# Substitutions in a nanobody against a DUF1311 domain-containing protein

The target was a DUF1311 domain-containing protein from Rhizobiaceae.

Target sequence: MSESTAATRALIFALLAAPLLAGAQTAHAASFDCNKPDLAADEQAICQTPALNDMDVKMVTTFDLLSGLLAMGARGSLQDQQIAWLTKRGECGADLDCLTTAYVARMADLAKVYDGLQRPQ

Starting nanobody, numbered sequentially along the chain: EVQLQASGGGFVQPGGSLRLSCAASGYTLSTTDVGWFRQAPGKEREFVSAIINIQSDITYYADSVKGRFTISRDNSKNTVYLQMNSLRAEDTATYYCAPDALGALIGPFGGYDYWGQGTQVTVSS

Predicted starting complex, target first:
């Protein structure tokens, strides 16, 4: 009359817990794959820090947009600057303040490129 | 919907100093990323400075103001300041502060943050 009710309550509780676990979402940076097996120290810190992940998404989105708007020579220069910047970001390791400064500096530089497109000289 | 209000502008001679304030009513700025921007007549809005908190407060400055301007946060007053020293005629502009400093850098593509009315800074002899 009562023991089967306890098993039913346990199954209901387990089902409710499953949606919460399934709702967890791993951070996914735009400039690299957070699921790759050999994350460098800077990459791991970015994946584990939502604000840095957001900065990475903003940076890559801006870079991709500008790459699509620039002529071939200017696009090549932008790509070279991106490669050099990625090396400098790697030098931060897991230092969150260093990484933050790197992203702000890169976004400020990308904004200057964008401003040059709106004001042809 | 948070809108930051810049204040403290005025007229000043070249070489002078001025301190701008950025405040929000009813909201906490202690962990809010804040950017300062300026726009002179006939020019595009340009980035001046930012204060960003992840682990600690990180400050960043445009090259044109580096060494002359200092951004700071006073949590007891819920205010972000821009101390402007060694002012030049080229610093004449309307100054604005905005949340989400990085998003505000790319205005048409990065988002449409509200700028408020800004505060006028005029540097002339």
């Amino acid at each position: 009359m009562s023991e089967s009710t306890a098993a039913t309550r346990a199954l209901i509780f387990a089902l409710l817990a499953a949606p919460l676990l399934a709702g967890a979402q791993t951070a996914h940076a735009a400039s690299f794959d957070c699921n790759k097996p050999d994350l460098a120290a800077d990459e791991q810190a970015i994946c584990q820090t939502p604000a840095l992940n957001d900065m990475d998404v903003k940076m890559v989105t801006t870079f991709d947009l500008l790459s699509g708007l620039l002529a071939m020579g200017a696009r090549g220069s932008l790509q070279d600057q991106q490669i050099a910047w990625l090396t400098k970001r790697g030098e931060c390791g897991a230092d969150l303040d260093c990484l933050t400064t790197a992203y702000v500096a890169r976004m400020a530089d990308l904004a200057k490129v964008y401003d040059g497109l709106q004001r042809p000289q | 919907e948070v809108q930051l209000q810049a204040s403290g502008g005025g007229f000043v001679q070249p070489g002078g100093s001025l301190r701008l304030s950025c405040a929000a009513s009813g909201y906490t700025l202690s962990t809010t990323d804040v950017g300062w921007f300026r726009q002179a007549p006939g020019k595009e809005r340009e980035f001046v400075s930012a204060i960003i908190n992840i682990q600690s407060d990180i400050t960043y400055y445009a090259d044109s103001v580096k060494g002359r301007f200092t951004i700071s946060r006073d949590n007891s007053k819920n205010t972000v300041y821009l101390q402007m020293n060694s002012l030049r005629a080229e610093d004449t502009a309307t100054y604005y502060c905005a949340p989400d400093a990085l998003g505000a850098l790319i205005g048409p593509f990065g988002g449409y943050d509200y700028w408020g009315q800004g505060t006028q800074v005029t540097v002339s002899s």

All structures and binding effects described here were computed, and none was measured in an experiment.

## 1. Positions 100 and 105

Changing the nanobody's aspartate 100 to glycine and leucine 105 to tyrosine was predicted to destabilize the complex severely. In the starting design, these CDR3 residues supplied a salt bridge to target Lys58 and hydrophobic contact with target Met107 and Ala111, respectively. The variant could not be placed reliably, and either the missing charge or the bulky ring might have been responsible. The starting design remained the current lead.

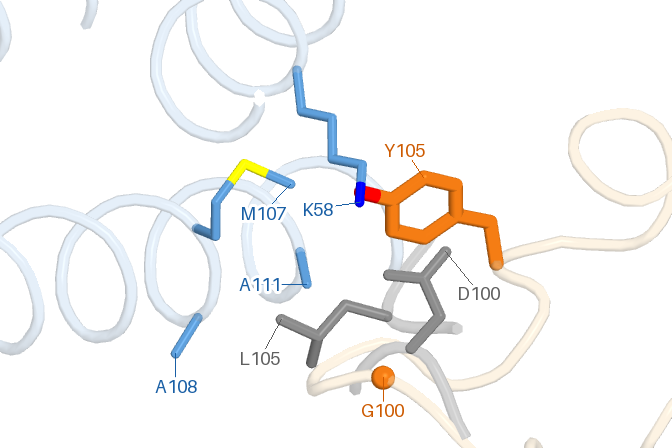
Aspartate 100 to glycine and leucine 105 to tyrosine, overlaid on the earlier pose, with old side chains gray, new ones orange, and target Lys58, Met107, Ala108 and Ala111 blue. These views use one predicted model apiece and draw its polar contacts as dashes; a bond that most other predictions lack is treated as absent in the text.

## 2. Position 109

Phenylalanine 109 to alanine left the predicted stability about the same. This CDR3 ring had rested against target Tyr114, whereas alanine made no lasting contact. The ring therefore seemed dispensable in this pose, but the substitution was not kept.

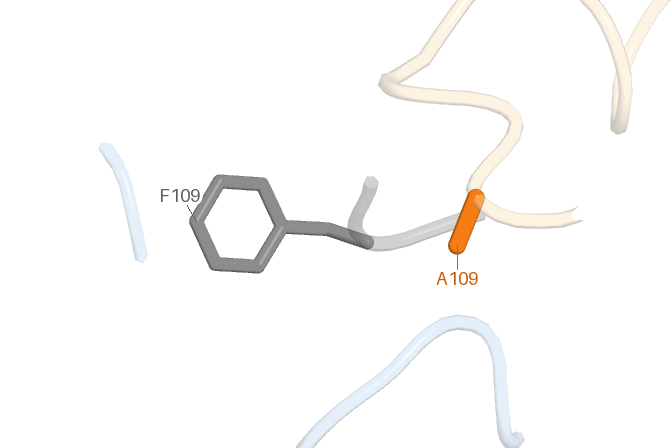
Phenylalanine 109 to alanine, with the old binder overlaid on the new pose and no target residue near enough to draw.

## 3. Position 103

Glycine 103 to leucine, also in CDR3, was predicted to destabilize the complex. Glycine had only grazed target Lys58, and leucine found no consistent partner. Nearby, binder Leu102 lost target Val104, and binder Leu105 lost target Ala111, suggesting that a side chain here disturbed the fit of the loop.

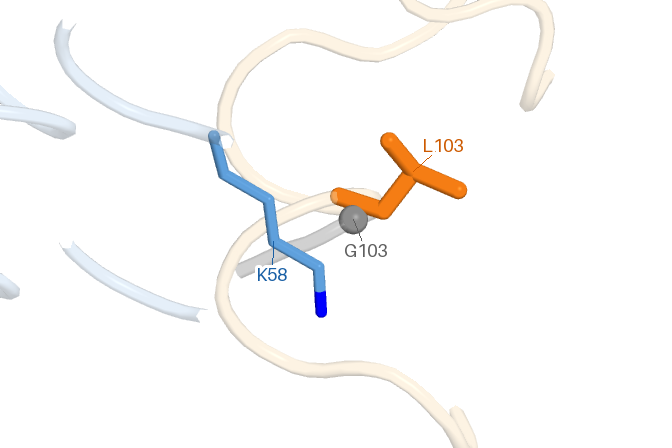
Glycine 103 to leucine, beside target Lys58.

## 4. Positions 58 and 100

Together, isoleucine 58 to serine and aspartate 100 to glutamate strongly destabilized the modelled complex. Binder Ile58, in CDR2, had lain against target Asp97, Thr100 and Thr101. Serine offered much less nonpolar surface, while glutamate kept the charge facing target Lys58 but lengthened its reach. With no dependable pose, neither substitution could be singled out.

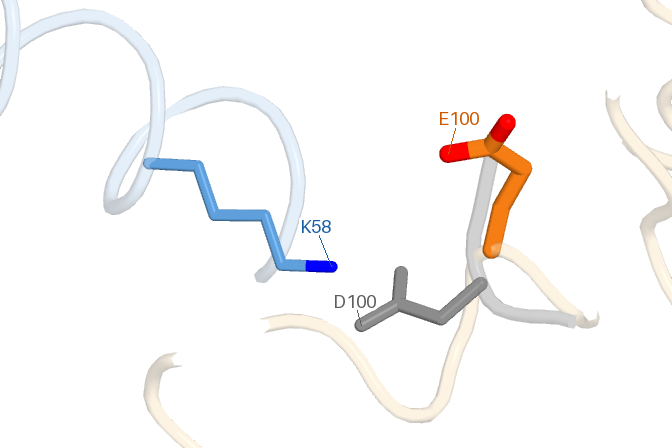
Aspartate 100 to glutamate, overlaid on the earlier pose near target Lys58.

## 5. Position 55

A large destabilization was predicted for glutamine 55 to phenylalanine. The CDR2 glutamine had leaned on target Leu96, seemingly a reasonable neighbor for an aromatic ring. Yet the variant had no convincing binding mode, and the contacts did not explain why.

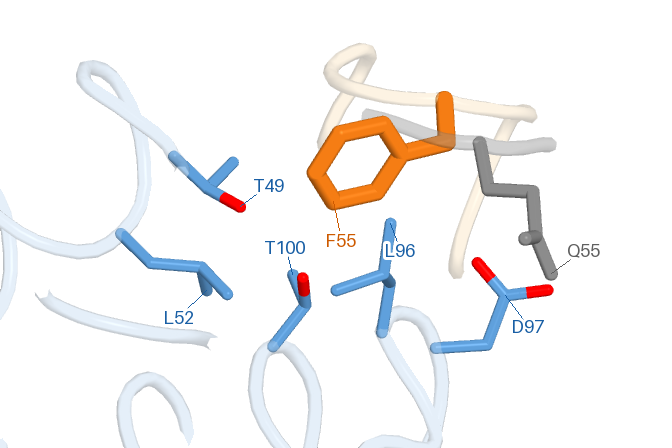
Glutamine 55 to phenylalanine, with target Thr49, Leu52, Leu96, Asp97 and Thr100.

## 6. Position 58

Isoleucine 58 to arginine was predicted to destabilize the complex greatly. Arginine formed a salt bridge with target Asp97 and touched Leu96, giving up Thr100 and Thr101. The binder's framework also gained contacts: Arg45 paired with target Asp115, Phe47 met target Val104, and Tyr60 hydrogen-bonded to target Thr100.

However, binder Ile52 lost target Thr100 and Val104, and binder Ile54 lost target Leu52. The new interactions apparently could not make up for the disrupted CDR2 packing.

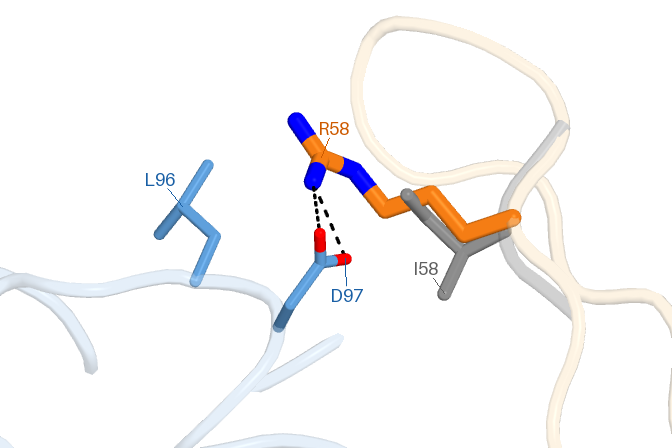
Isoleucine 58 to arginine near target Leu96 and Asp97, with the old binder overlaid on the new pose.

## 7. Positions 58 and 109

Combining isoleucine 58 to glutamine with phenylalanine 109 to proline sharply destabilized the predicted complex. Glutamine put a polar amide where isoleucine had covered target Asp97, Thr100 and Thr101. Proline removed the aromatic ring beside target Tyr114 and would have constrained the CDR3 backbone. Either could have mattered, as the variant's placement was uncertain.

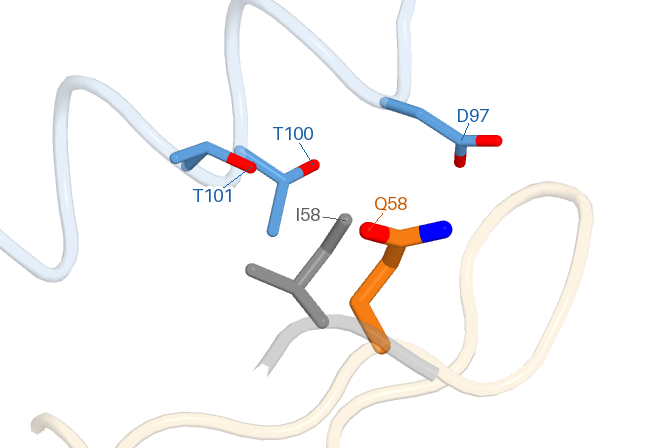
Isoleucine 58 to glutamine, with target Asp97, Thr100 and Thr101.

## 8. Positions 54 and 109

Isoleucine 54 to threonine with phenylalanine 109 to tyrosine was predicted to be heavily destabilizing. Binder Ile54 had occupied a largely nonpolar patch formed by target Ala51, Leu52, Met55 and Thr100, which plausibly suited the smaller, more polar threonine less well. No reliable pose emerged, however, and an effect of the added hydroxyl at binder position 109 could not be excluded.

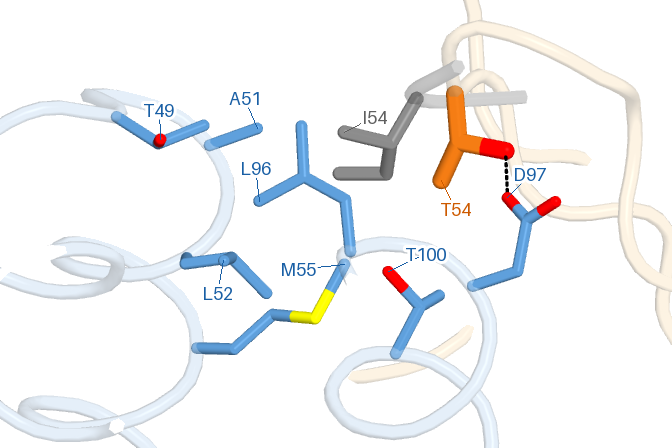
Isoleucine 54 to threonine, among target residues including Ala51, Leu52, Met55 and Thr100.

## 9. Positions 52 and 105

With isoleucine 52 to valine and leucine 105 to isoleucine, computed stability was essentially unchanged. The shorter CDR2 valine retained target Thr100 but no longer reached Met55 or Val104, while binder Ile105 preserved the contacts with target Met107 and Ala111. These conservative substitutions seemed tolerated together, though they did not displace the current lead.

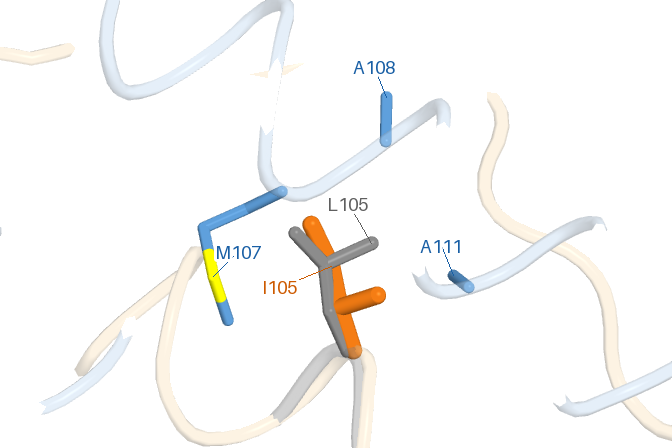
Leucine 105 to isoleucine, with target Met107, Ala108 and Ala111.

## 10. Position 55

Glutamine 55 to arginine was predicted to destabilize the complex severely. There was no trustworthy pose to show what replaced the contact with target Leu96. Since phenylalanine had fared similarly, the site may have had little tolerance for larger side chains, whether aromatic or charged.

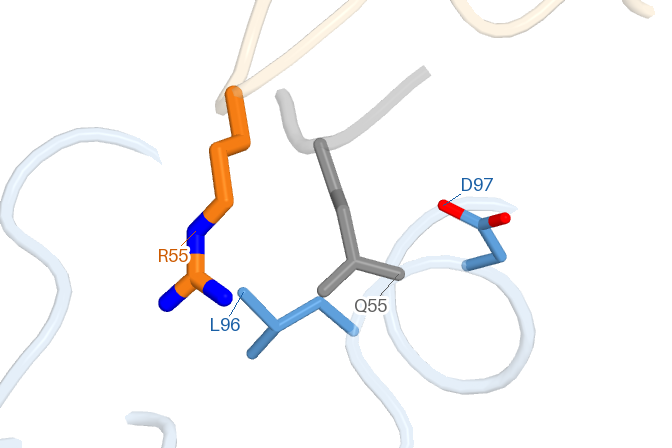
Glutamine 55 to arginine, beside target Leu96 and Asp97.

## 11. Position 58

For isoleucine 58 to phenylalanine, the prediction was a major destabilization. The ring still touched target Asp97, Thr100 and Thr101, but its CDR2 neighbors suffered. Ile52 lost target Val104, Ile54 lost target Met55, and Ser56 lost its hydrogen bond to target Asp97. As with arginine, this suggested that isoleucine's particular shape helped the rest of the loop to seat.

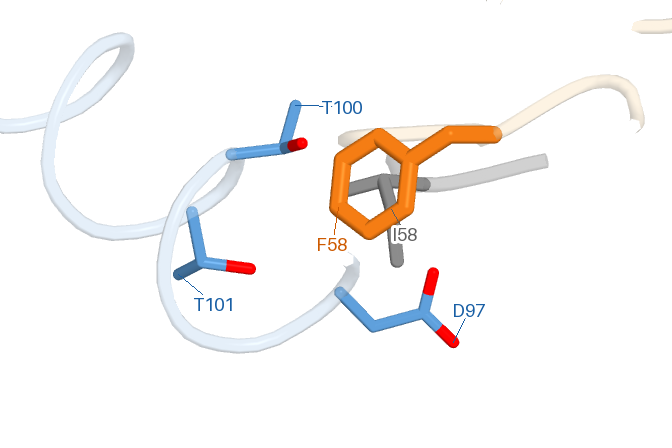
Isoleucine 58 to phenylalanine, with target Asp97, Thr100 and Thr101.

## 12. Positions 52 and 106

Pairing isoleucine 52 to alanine with isoleucine 106 to leucine greatly destabilized the modelled complex. Alanine removed most of the side chain that had met target Met55, Thr100 and Val104, a deeper cut than valine. Leucine altered the branching of a CDR3 residue that had sat against target Thr62 and Ala111. The variant lacked a well-defined pose, and the two effects could not be separated.

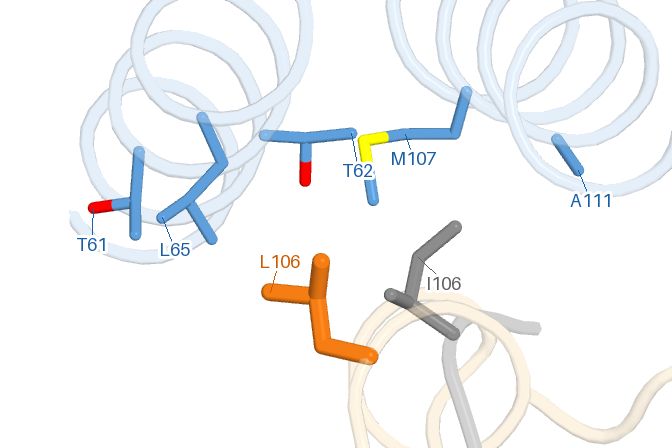
Isoleucine 106 to leucine, with target Thr61, Thr62, Leu65, Met107 and Ala111.

## 13. Positions 54 and 56

Isoleucine 54 to tyrosine and serine 56 to arginine were together predicted to destabilize the complex strongly. Both added bulk to CDR2, one at the patch around target Leu52 and Met55, the other where serine had hydrogen-bonded to target Asp97. Crowding may have outweighed any attraction between arginine and that aspartate, although the pose was too uncertain to tell.

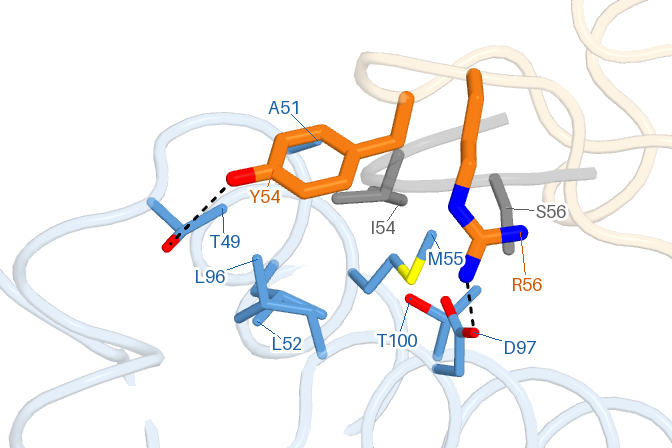
Isoleucine 54 to tyrosine and serine 56 to arginine, with target residues including Leu52, Met55, Asp97 and Thr100.

## 14. Positions 103 and 105

A large predicted destabilization followed glycine 103 to tyrosine combined with leucine 105 to glycine. The pair introduced a ring near target Lys58 and removed the side chain covering target Met107 and Ala111. No credible pose resulted. Bulk at binder position 103 had been unfavorable before, but the lost hydrophobic contact could also have contributed. The starting design was still the current lead.

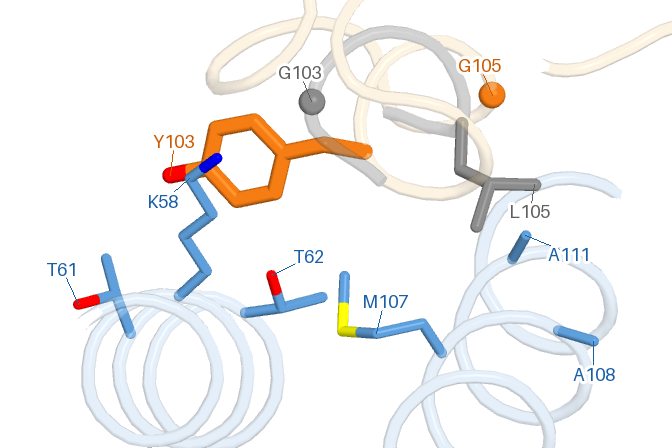
Glycine 103 to tyrosine and leucine 105 to glycine, with target residues including Lys58, Thr62, Met107 and Ala111.

## 15. Positions 106 and 108

Isoleucine 106 to valine with proline 108 to leucine was predicted to stabilize the complex, and this variant became the current lead. Binder Val106 lay against target Lys58 instead of Thr62 and Ala111. Binder Leu108 only brushed target Ala111 and Tyr114, whereas proline had rested on that tyrosine.

The gains appeared elsewhere, as binder Phe109 reached target Thr62 and Leu66, and framework Phe47 met target Ala108. Meanwhile, binder Ile52, Ile58 and Leu105 lost target Met55, Thr101 and Ala111, respectively. CDR3 seemed to have resettled to make better use of its phenylalanine, though neither substitution could be credited alone.

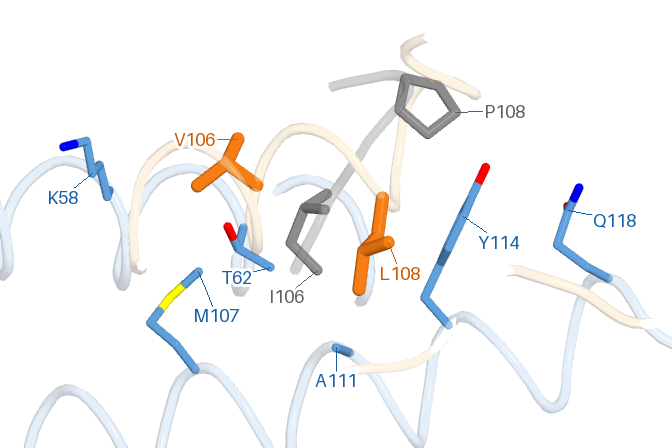
Isoleucine 106 to valine and proline 108 to leucine, with target residues including Lys58, Thr62, Ala111 and Tyr114.

## 16. Position 29

Added to the current lead, leucine 29 to serine further stabilized the predicted complex and was kept. Neither residue at this CDR1 position made sustained contact with the target. Nevertheless, binder Ile52 regained target Met55, and binder Leu102 picked up target Tyr103. The effect was presumably indirect, perhaps through the way CDR1 supported the neighboring loops.

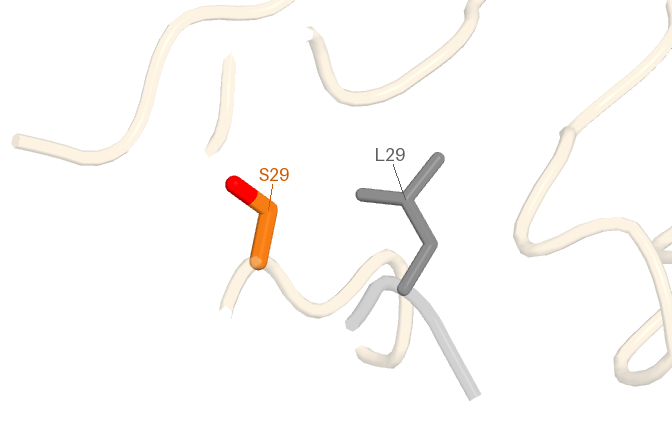
Leucine 29 to serine, with the old binder overlaid on the new pose and no target residue within drawing range.

## The final design and what the target favored

The best design carried leucine 29 to serine, isoleucine 106 to valine and proline 108 to leucine. Its interface was modelled with confidence, and the complex was predicted to be far more stable than the starting one.

Final sequence: EVQLQASGGGFVQPGGSLRLSCAASGYTSSTTDVGWFRQAPGKEREFVSAIINIQSDITYYADSVKGRFTISRDNSKNTVYLQMNSLRAEDTATYYCAPDALGALVGLFGGYDYWGQGTQVTVSS

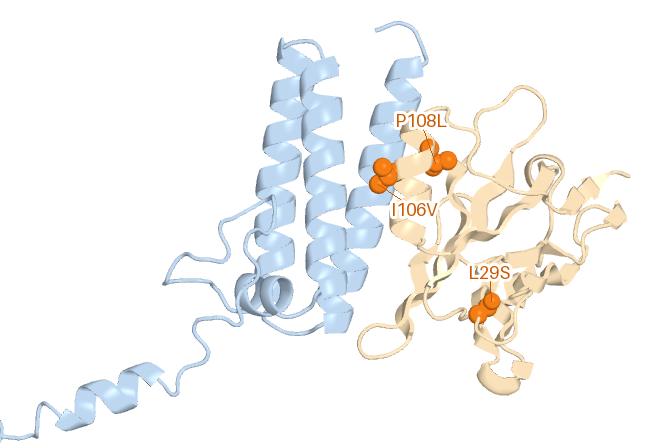
The whole final complex, with the target pale blue, the binder pale orange and the side chains that differ from the start as orange spheres.

The predictions favored closely fitting aliphatic side chains against the target's helices. In CDR2, Ile52 and Ile54 covered target Met55 and Thr100, while Ile58 lay along target Asp97 and Thr100. In CDR3, Leu102 and Leu105 met target Met107, and Val106 rested on target Lys58. Binder Phe109, initially dispensable, ended up among target Thr62, Leu66, Leu110, Ala111 and Tyr114, suggesting that a large hydrophobic group suited the loop once it carried Val106 and Leu108.

Around this core, the favored design kept binder Gln55 beside target Leu96, a hydrogen bond from the small binder Ser56 to target Asp97, and salt bridges from binder Asp100 and Asp63 to target Lys58 and Lys112, respectively. Framework Glu44, Phe47 and Tyr60 extended the contact surface, and serine was preferred to leucine at binder position 29, outside the interface.

The predictions most directly disfavored added bulk at binder positions 55, 58 and 103, even when it brought a new salt bridge. Paired substitutions also cautioned, less conclusively, against replacing binder Ile54 or Asp100, or cutting Ile52 or Leu105 down to a very small residue.